# Designing a nanobody against a tick BEN domain-containing protein

The target was a BEN domain-containing protein from hard ticks (Ixodidae).

Target sequence: MQVHLGSDIHIPADKWQRLIDEPKDTLFVRKAAKAIWGLQNLYNRSITGTACRRYLYKGGGPGTSVKKALTPTKLQALKSAFEQHLEKYPSKVQNTKRRSNVNRYLADMLKVLKR

Starting nanobody, numbered sequentially like the target: QVQLVESGGGLVQAGGSLRLSCAASGRTSNIKARGWFRQAQGKEREFVATINRRGGISYYTNSVKGRFTISRDDATNTVYLQMNSLKPEDTAIYYCAALNTTSVAKVSKAKGYDYWGQGTQVTVSS

Structure prediction before any mutation:
Amino acid sequence: MQVHLGSDIHIPADKWQRLIDEPKDTLFVRKAAKAIWGLQNLYNRSITGTACRRYLYKGGGPGTSVKKALTPTKLQALKSAFEQHLEKYPSKVQNTKRRSNVNRYLADMLKVLKR
Amino acid sequence: QVQLVESGGGLVQAGGSLRLSCAASGRTSNIKARGWFRQAQGKEREFVATINRRGGISYYTNSVKGRFTISRDDATNTVYLQMNSLKPEDTAIYYCAALNTTSVAKVSKAKGYDYWGQGTQVTVSS
């Protein structure tokens, strides 16, 4: 059985079950990113991917690598998965606030994966 | 309490398409998911696809992934199954079913579903 998260994004049902059983917002987002992209495809990524413009126009100065944006359809799939997580785990924090933290949780995880 | 009415079945050649509809009426507020099962002659009823009421998440059996698409229209309380690239192996009676939980463990198991339609025949000729 496959679980469709939007667009052409599918994950196996056993991975989905383990993911949706995670009650904590931060851990859910990290696990969802690993399930949707795979760990190898998260290295050297950023949410927007526009950090490379300064590097390119300043004569290719050393020190920072070019980062590709996270794939927009996979990002939308993660946000759809997060909507299911919100429904399963109500909180005193408003869902609008919880949604607003998703990009920050992703960015923090991507920084850790620079190695 | 809840009535499910399927439509859109019929005869189609291999490679063709059909769109099944499942209209729900009655006390539908407790329904958390709706989906489709199918039963071929002499076989057990098998899971095809289910869509959650919220969150935009849907579930598919592996044999229909990429060919079938489940969707819903909340205004008409109707769930659709778009079936493309049909094969003779897709020939079956298709049943709409409704579930009052969204647990992954239950969406693929027929005995977990609370309400059932009468079924619509889909026949795919080679």

However plausible they seem, all the structures and binding effects here were computed, not measured.

## The CDR2 and CDR3 loops

The first mutant changed arginine 54 to tryptophan and isoleucine 57 to leucine, both in the nanobody's CDR2. Neither old residue had assignable contacts, because the starting design, the initial parent, could not be placed reliably on the target. Predicted binding was weaker. The mutant's placement was also uncertain, leaving no structural explanation.

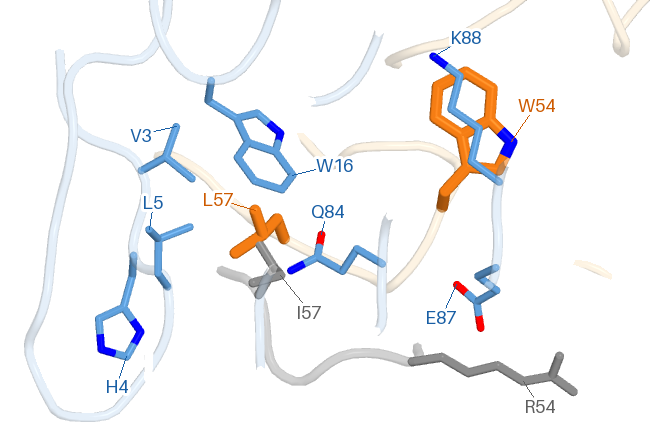
Arginine 54 to tryptophan and isoleucine 57 to leucine, with old side chains in gray, new ones in orange and target residues, including Trp16, Gln84 and Glu87, in blue. The close-ups each come from a single predicted structure, whose polar contacts are dashed; some don't hold up in repeat predictions, and the text doesn't count them.

In CDR3, serine 108, likewise without known partners, was changed to proline. This mutant was predicted to bind more weakly than the parent. Proline restricts the backbone, but no dependable model showed whether that mattered.

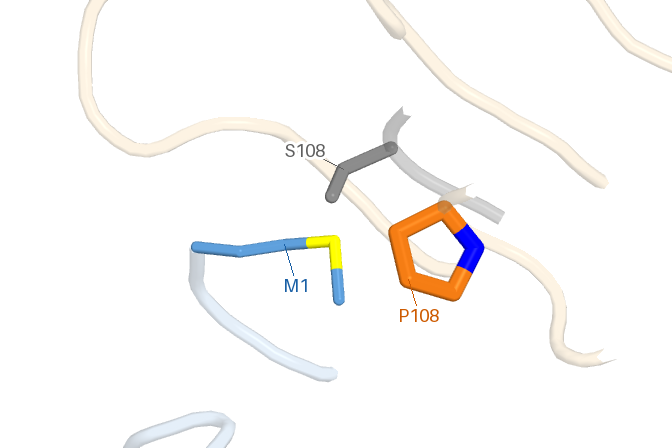
Serine 108 to proline, with target Met1.

Another CDR3 replacement, valine 104 to serine, put a small hydroxyl side chain in place of a hydrophobic one whose contacts were unknown. Predicted binding weakened, and the binding geometry remained unresolved.

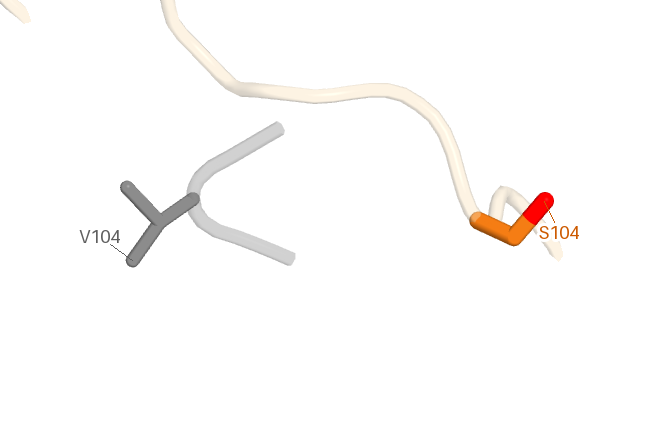
Valine 104 to serine, with the parent laid onto the mutant's pose and no target residue close enough to draw.

Back in CDR2, isoleucine 57 to threonine kept the branched shape but made it shorter and more polar. The result was weaker predicted binding. Lost hydrophobic surface may have been responsible, though no contacts could be trusted.

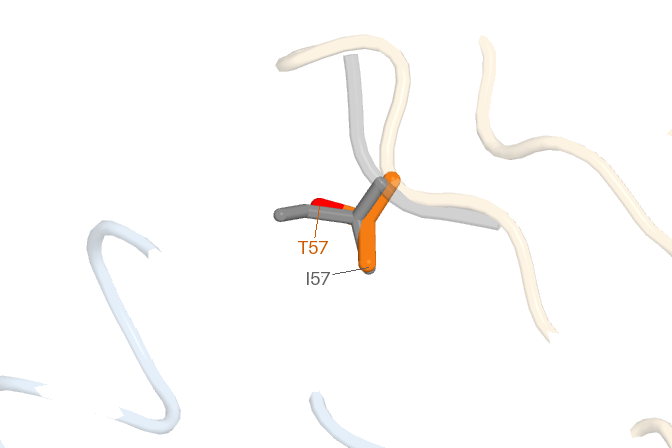
Isoleucine 57 to threonine, with the parent overlaid on the mutant's pose and no target residue nearby.

Changing valine 104 to asparagine introduced an amide into CDR3. It too was predicted to bind more weakly, with no reliable placement. Taken with serine, this hinted that the position favored a nonpolar side chain.

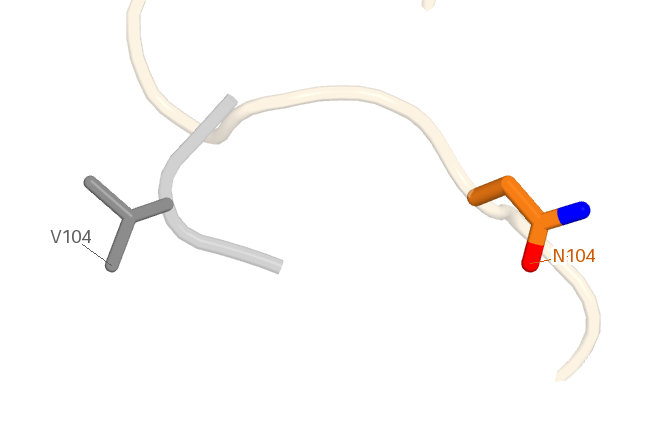
Valine 104 to asparagine, with the parent overlaid on the mutant's pose and no target residue in range.

## Position 54 of CDR2

Still on the starting design, arginine 54 to valine exchanged a long, charged side chain of uncertain contacts for a compact, nonpolar one. Predicted binding was far stronger, and this mutant became the parent. The complex now had a credible arrangement, with Val54 resting against Glu83 and Glu87 on a target helix. Arginine might seem the natural partner for two glutamates, but fit probably mattered more than charge: glutamate also has a hydrocarbon stem for a small side chain to lie against.

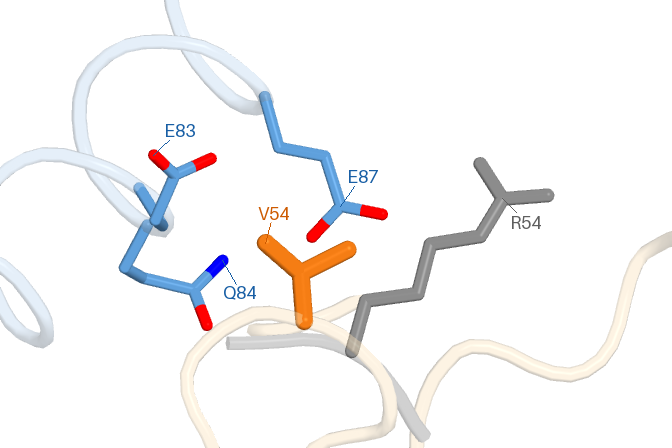
Arginine 54 to valine, with target Glu83, Gln84 and Glu87.

Next, valine 54 to tyrosine replaced the side chain touching those glutamates with an aromatic ring. The mutant was predicted to bind far more weakly, and its position on the target became uncertain. Considering arginine and the earlier tryptophan pair as well, the site seemed poorly suited to large residues.

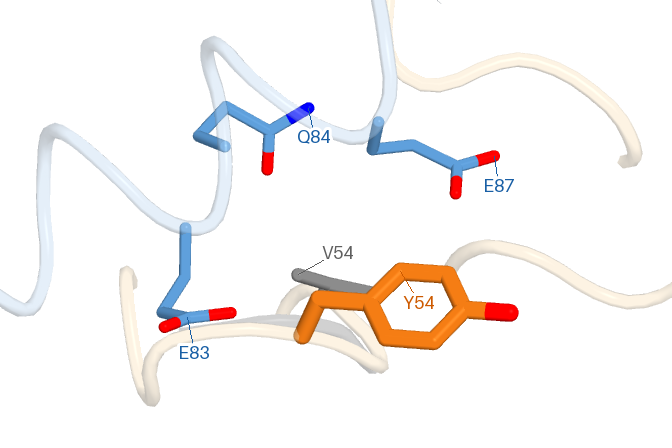
Valine 54 to tyrosine, with target Glu83, Gln84 and Glu87.

## The target's first strand and Trp16

Tyrosine 59 to phenylalanine was combined with valine 104 to glycine. In the parent, CDR2's Tyr59 lay against target Met1, Val3 and Trp16 and hydrogen-bonded to Trp16, while Val104 touched target Trp16 and Gln17. Predicted binding was much weaker, with no trustworthy arrangement. Removing both a hydroxyl and a hydrophobic side chain plausibly loosened the hold around Trp16, though their effects could not be separated.

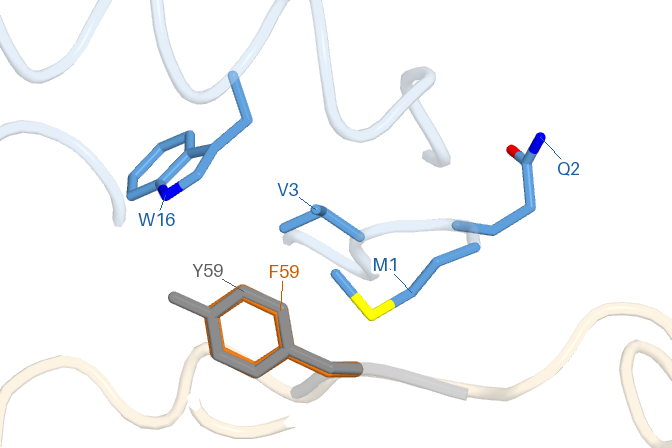
Tyrosine 59 to phenylalanine, with target Met1, Gln2, Val3 and Trp16.

Another pair was serine 58 to methionine and valine 104 to proline. Ser58 in CDR2 had a backbone-to-backbone hydrogen bond with target His4, plus further hydrogen bonding to that residue; Val104 sat against target Trp16 and Gln17. The pair was predicted to bind more weakly. Met58 kept the backbone bond and leaned on His4, but Pro104 made no lasting contact. Elsewhere, nanobody Lys32, Lys65 and Thr102 lost interactions with target Glu87, His10 and Gln84, respectively, suggesting a wider shift in fit.

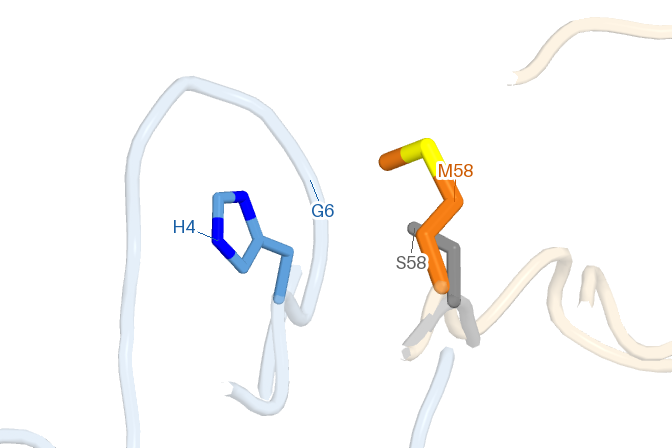
Serine 58 to methionine, with target His4 and Gly6.

## Around target Gln84, Glu87 and His4

Arginine 53 to proline in CDR2 came with threonine 102 to valine in CDR3. Arg53 had formed a salt bridge with target Glu87, and Thr102 had touched and hydrogen-bonded to target Gln84. Predicted binding became far weaker, and the nanobody could no longer be placed with confidence. Neither new side chain could supply those polar bonds, and proline may also have distorted the loop.

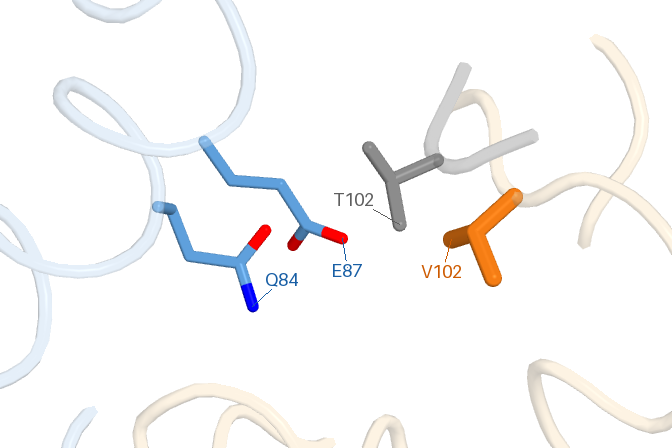
Threonine 102 to valine, with target Gln84 and Glu87.

The next mutant changed lysine 32 to methionine and serine 58 to glycine. Lys32, in CDR1, had a salt bridge to target Glu87, while Ser58 bonded to target His4. This mutant was predicted to bind much more weakly and had no settled geometry. The missing charge, a more flexible backbone beside the target strand, or both could have been responsible.

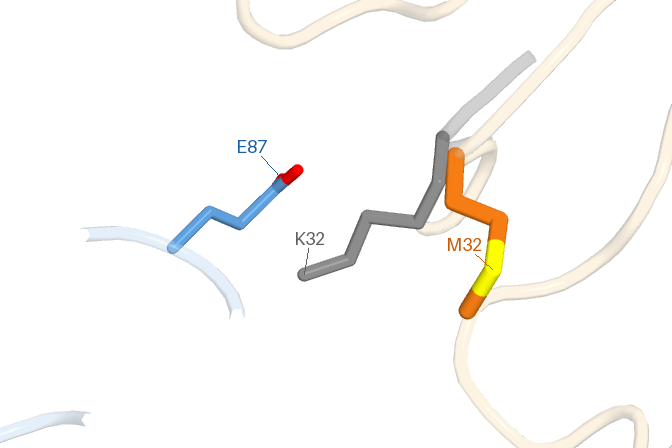
Lysine 32 to methionine, with the mutant laid onto the parent's pose beside target Glu87.

Glycine 56 to serine and serine 58 to aspartate both altered CDR2 near target His4, which Gly56 grazed and Ser58 hydrogen-bonded. Far weaker predicted binding followed, and no new contacts could be assigned. The loop may have needed glycine's backbone freedom, or a negative charge may have suited position 58 poorly.

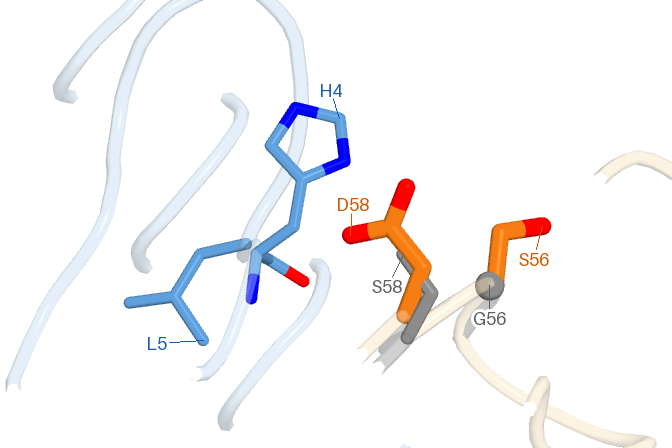
Glycine 56 to serine and serine 58 to aspartate, laid onto the parent's pose beside target His4 and Leu5.

## The target helices bearing Gln17 and Gln84

Asparagine 52 to threonine in CDR2 was paired with alanine 105 to arginine in CDR3. Asn52 had hydrogen-bonded to target Gln84, and Ala105 had only brushed target Gln17. The mutant was predicted to bind more tightly, so both replacements joined Val54 in the parent.

Thr52 packed against Gln84 without the hydrogen bond, and Arg105 still only brushed Gln17. Gln84 also gained a hydrogen bond from the nanobody's Val54 backbone and contact with its Ile57. Meanwhile, nanobody Ser58 kept only its backbone bond to target His4, and Lys65 left target His10. A snugger fit around Gln84 may have outweighed these losses, but neither replacement was tested alone.

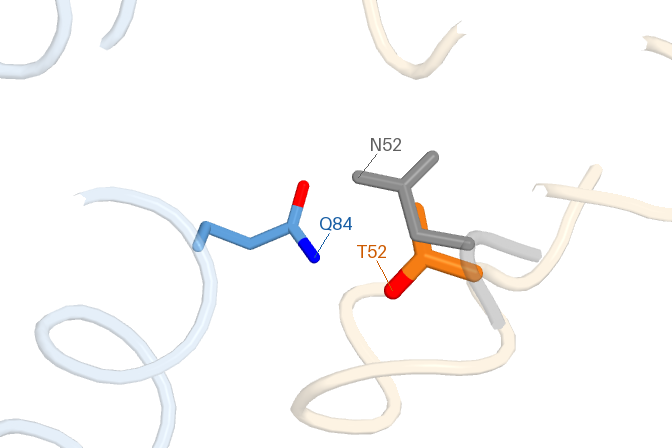
Asparagine 52 to threonine, with target Gln84.

Glycine 56 to histidine and arginine 105 to tyrosine put rings at positions that lightly touched target His4 and Gln17, respectively. Predicted binding was far weaker than the parent's. Neither ring found a stable partner. Nanobody Thr52 gained a hydrogen bond to target Gln84, and Arg53 a salt bridge to target Glu87, but Ile57 parted from target Trp16 and Thr102 from Gln84. The new polar bonds apparently could not make up for those losses.

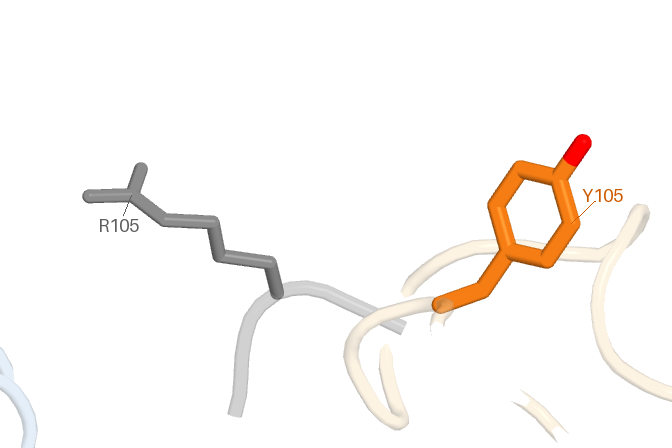
Arginine 105 to tyrosine, with the parent overlaid on the mutant's pose and no target residue near enough to show.

Serine 58 to arginine was tried with threonine 102 to asparagine. Ser58 had paired with the backbone of target His4, and Thr102 had touched and hydrogen-bonded to target Gln84. Predicted binding was stronger, and both replacements were kept. Arg58 preserved the backbone bond, while Asn102 touched and hydrogen-bonded to target Glu87 instead of Gln84. Nanobody Thr52 gained a hydrogen bond to Gln84, and Arg105 formed a salt bridge with target Asp21. The benefit may have come from this redistribution of polar contacts, though each replacement's share was unknown.

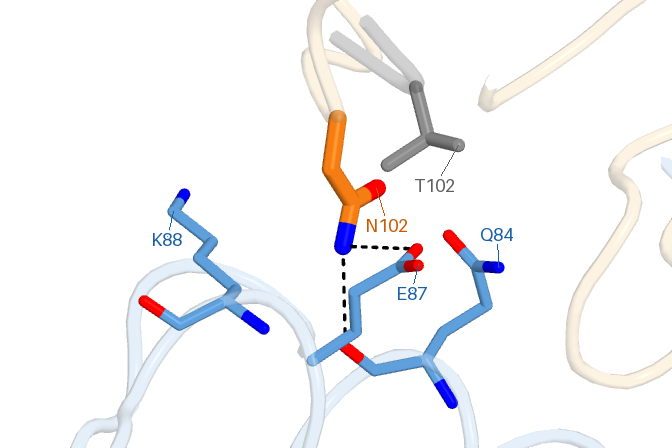
Threonine 102 to asparagine, with target Gln84, Glu87 and Lys88.

## The whole interface

That mutant was the best design overall, carrying Thr52, Val54, Arg58, Asn102 and Arg105. It had a confidently modelled interface and was predicted to bind far more tightly than the starting nanobody.

Final sequence: QVQLVESGGGLVQAGGSLRLSCAASGRTSNIKARGWFRQAQGKEREFVATITRVGGIRYYTNSVKGRFTISRDDATNTVYLQMNSLKPEDTAIYYCAALNTNSVRKVSKAKGYDYWGQGTQVTVSS

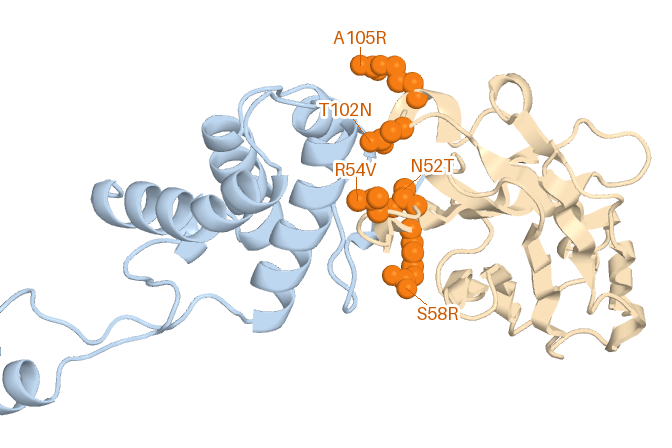
The final complex, with the target in pale blue, the nanobody in pale orange and side chains that differ from the start as orange spheres.

Along the target helix bearing Glu83, Gln84 and Glu87, the predictions favored a compact, nonpolar residue at nanobody position 54, where valine was the only replacement shown to help on its own. Polar partners accompanied it: Thr52 for Gln84, and Asn102 and positively charged Lys32 for Glu87.

Around target Trp16, they favored the nanobody's hydrophobic Ile57 and Val104 and its aromatic, hydrogen-bonding Tyr59, with Arg105 offering a positive charge to target Asp21. The target's first strand was held through backbone bonds, from nanobody Arg58 to His4 and from framework Tyr60 to Gln2, while framework Phe47 and Asn62 met target Met1. The side-chain preference at position 58 remained unclear, since it never changed alone.

The predictions argued against large residues at position 54, polar ones at 57 or 104, and proline at 108. Less certainly, because the replacements came in pairs, they also favored keeping Gly56, the Tyr59 hydroxyl and the Lys32 charge, and avoiding proline at 53 and glycine or proline at 104.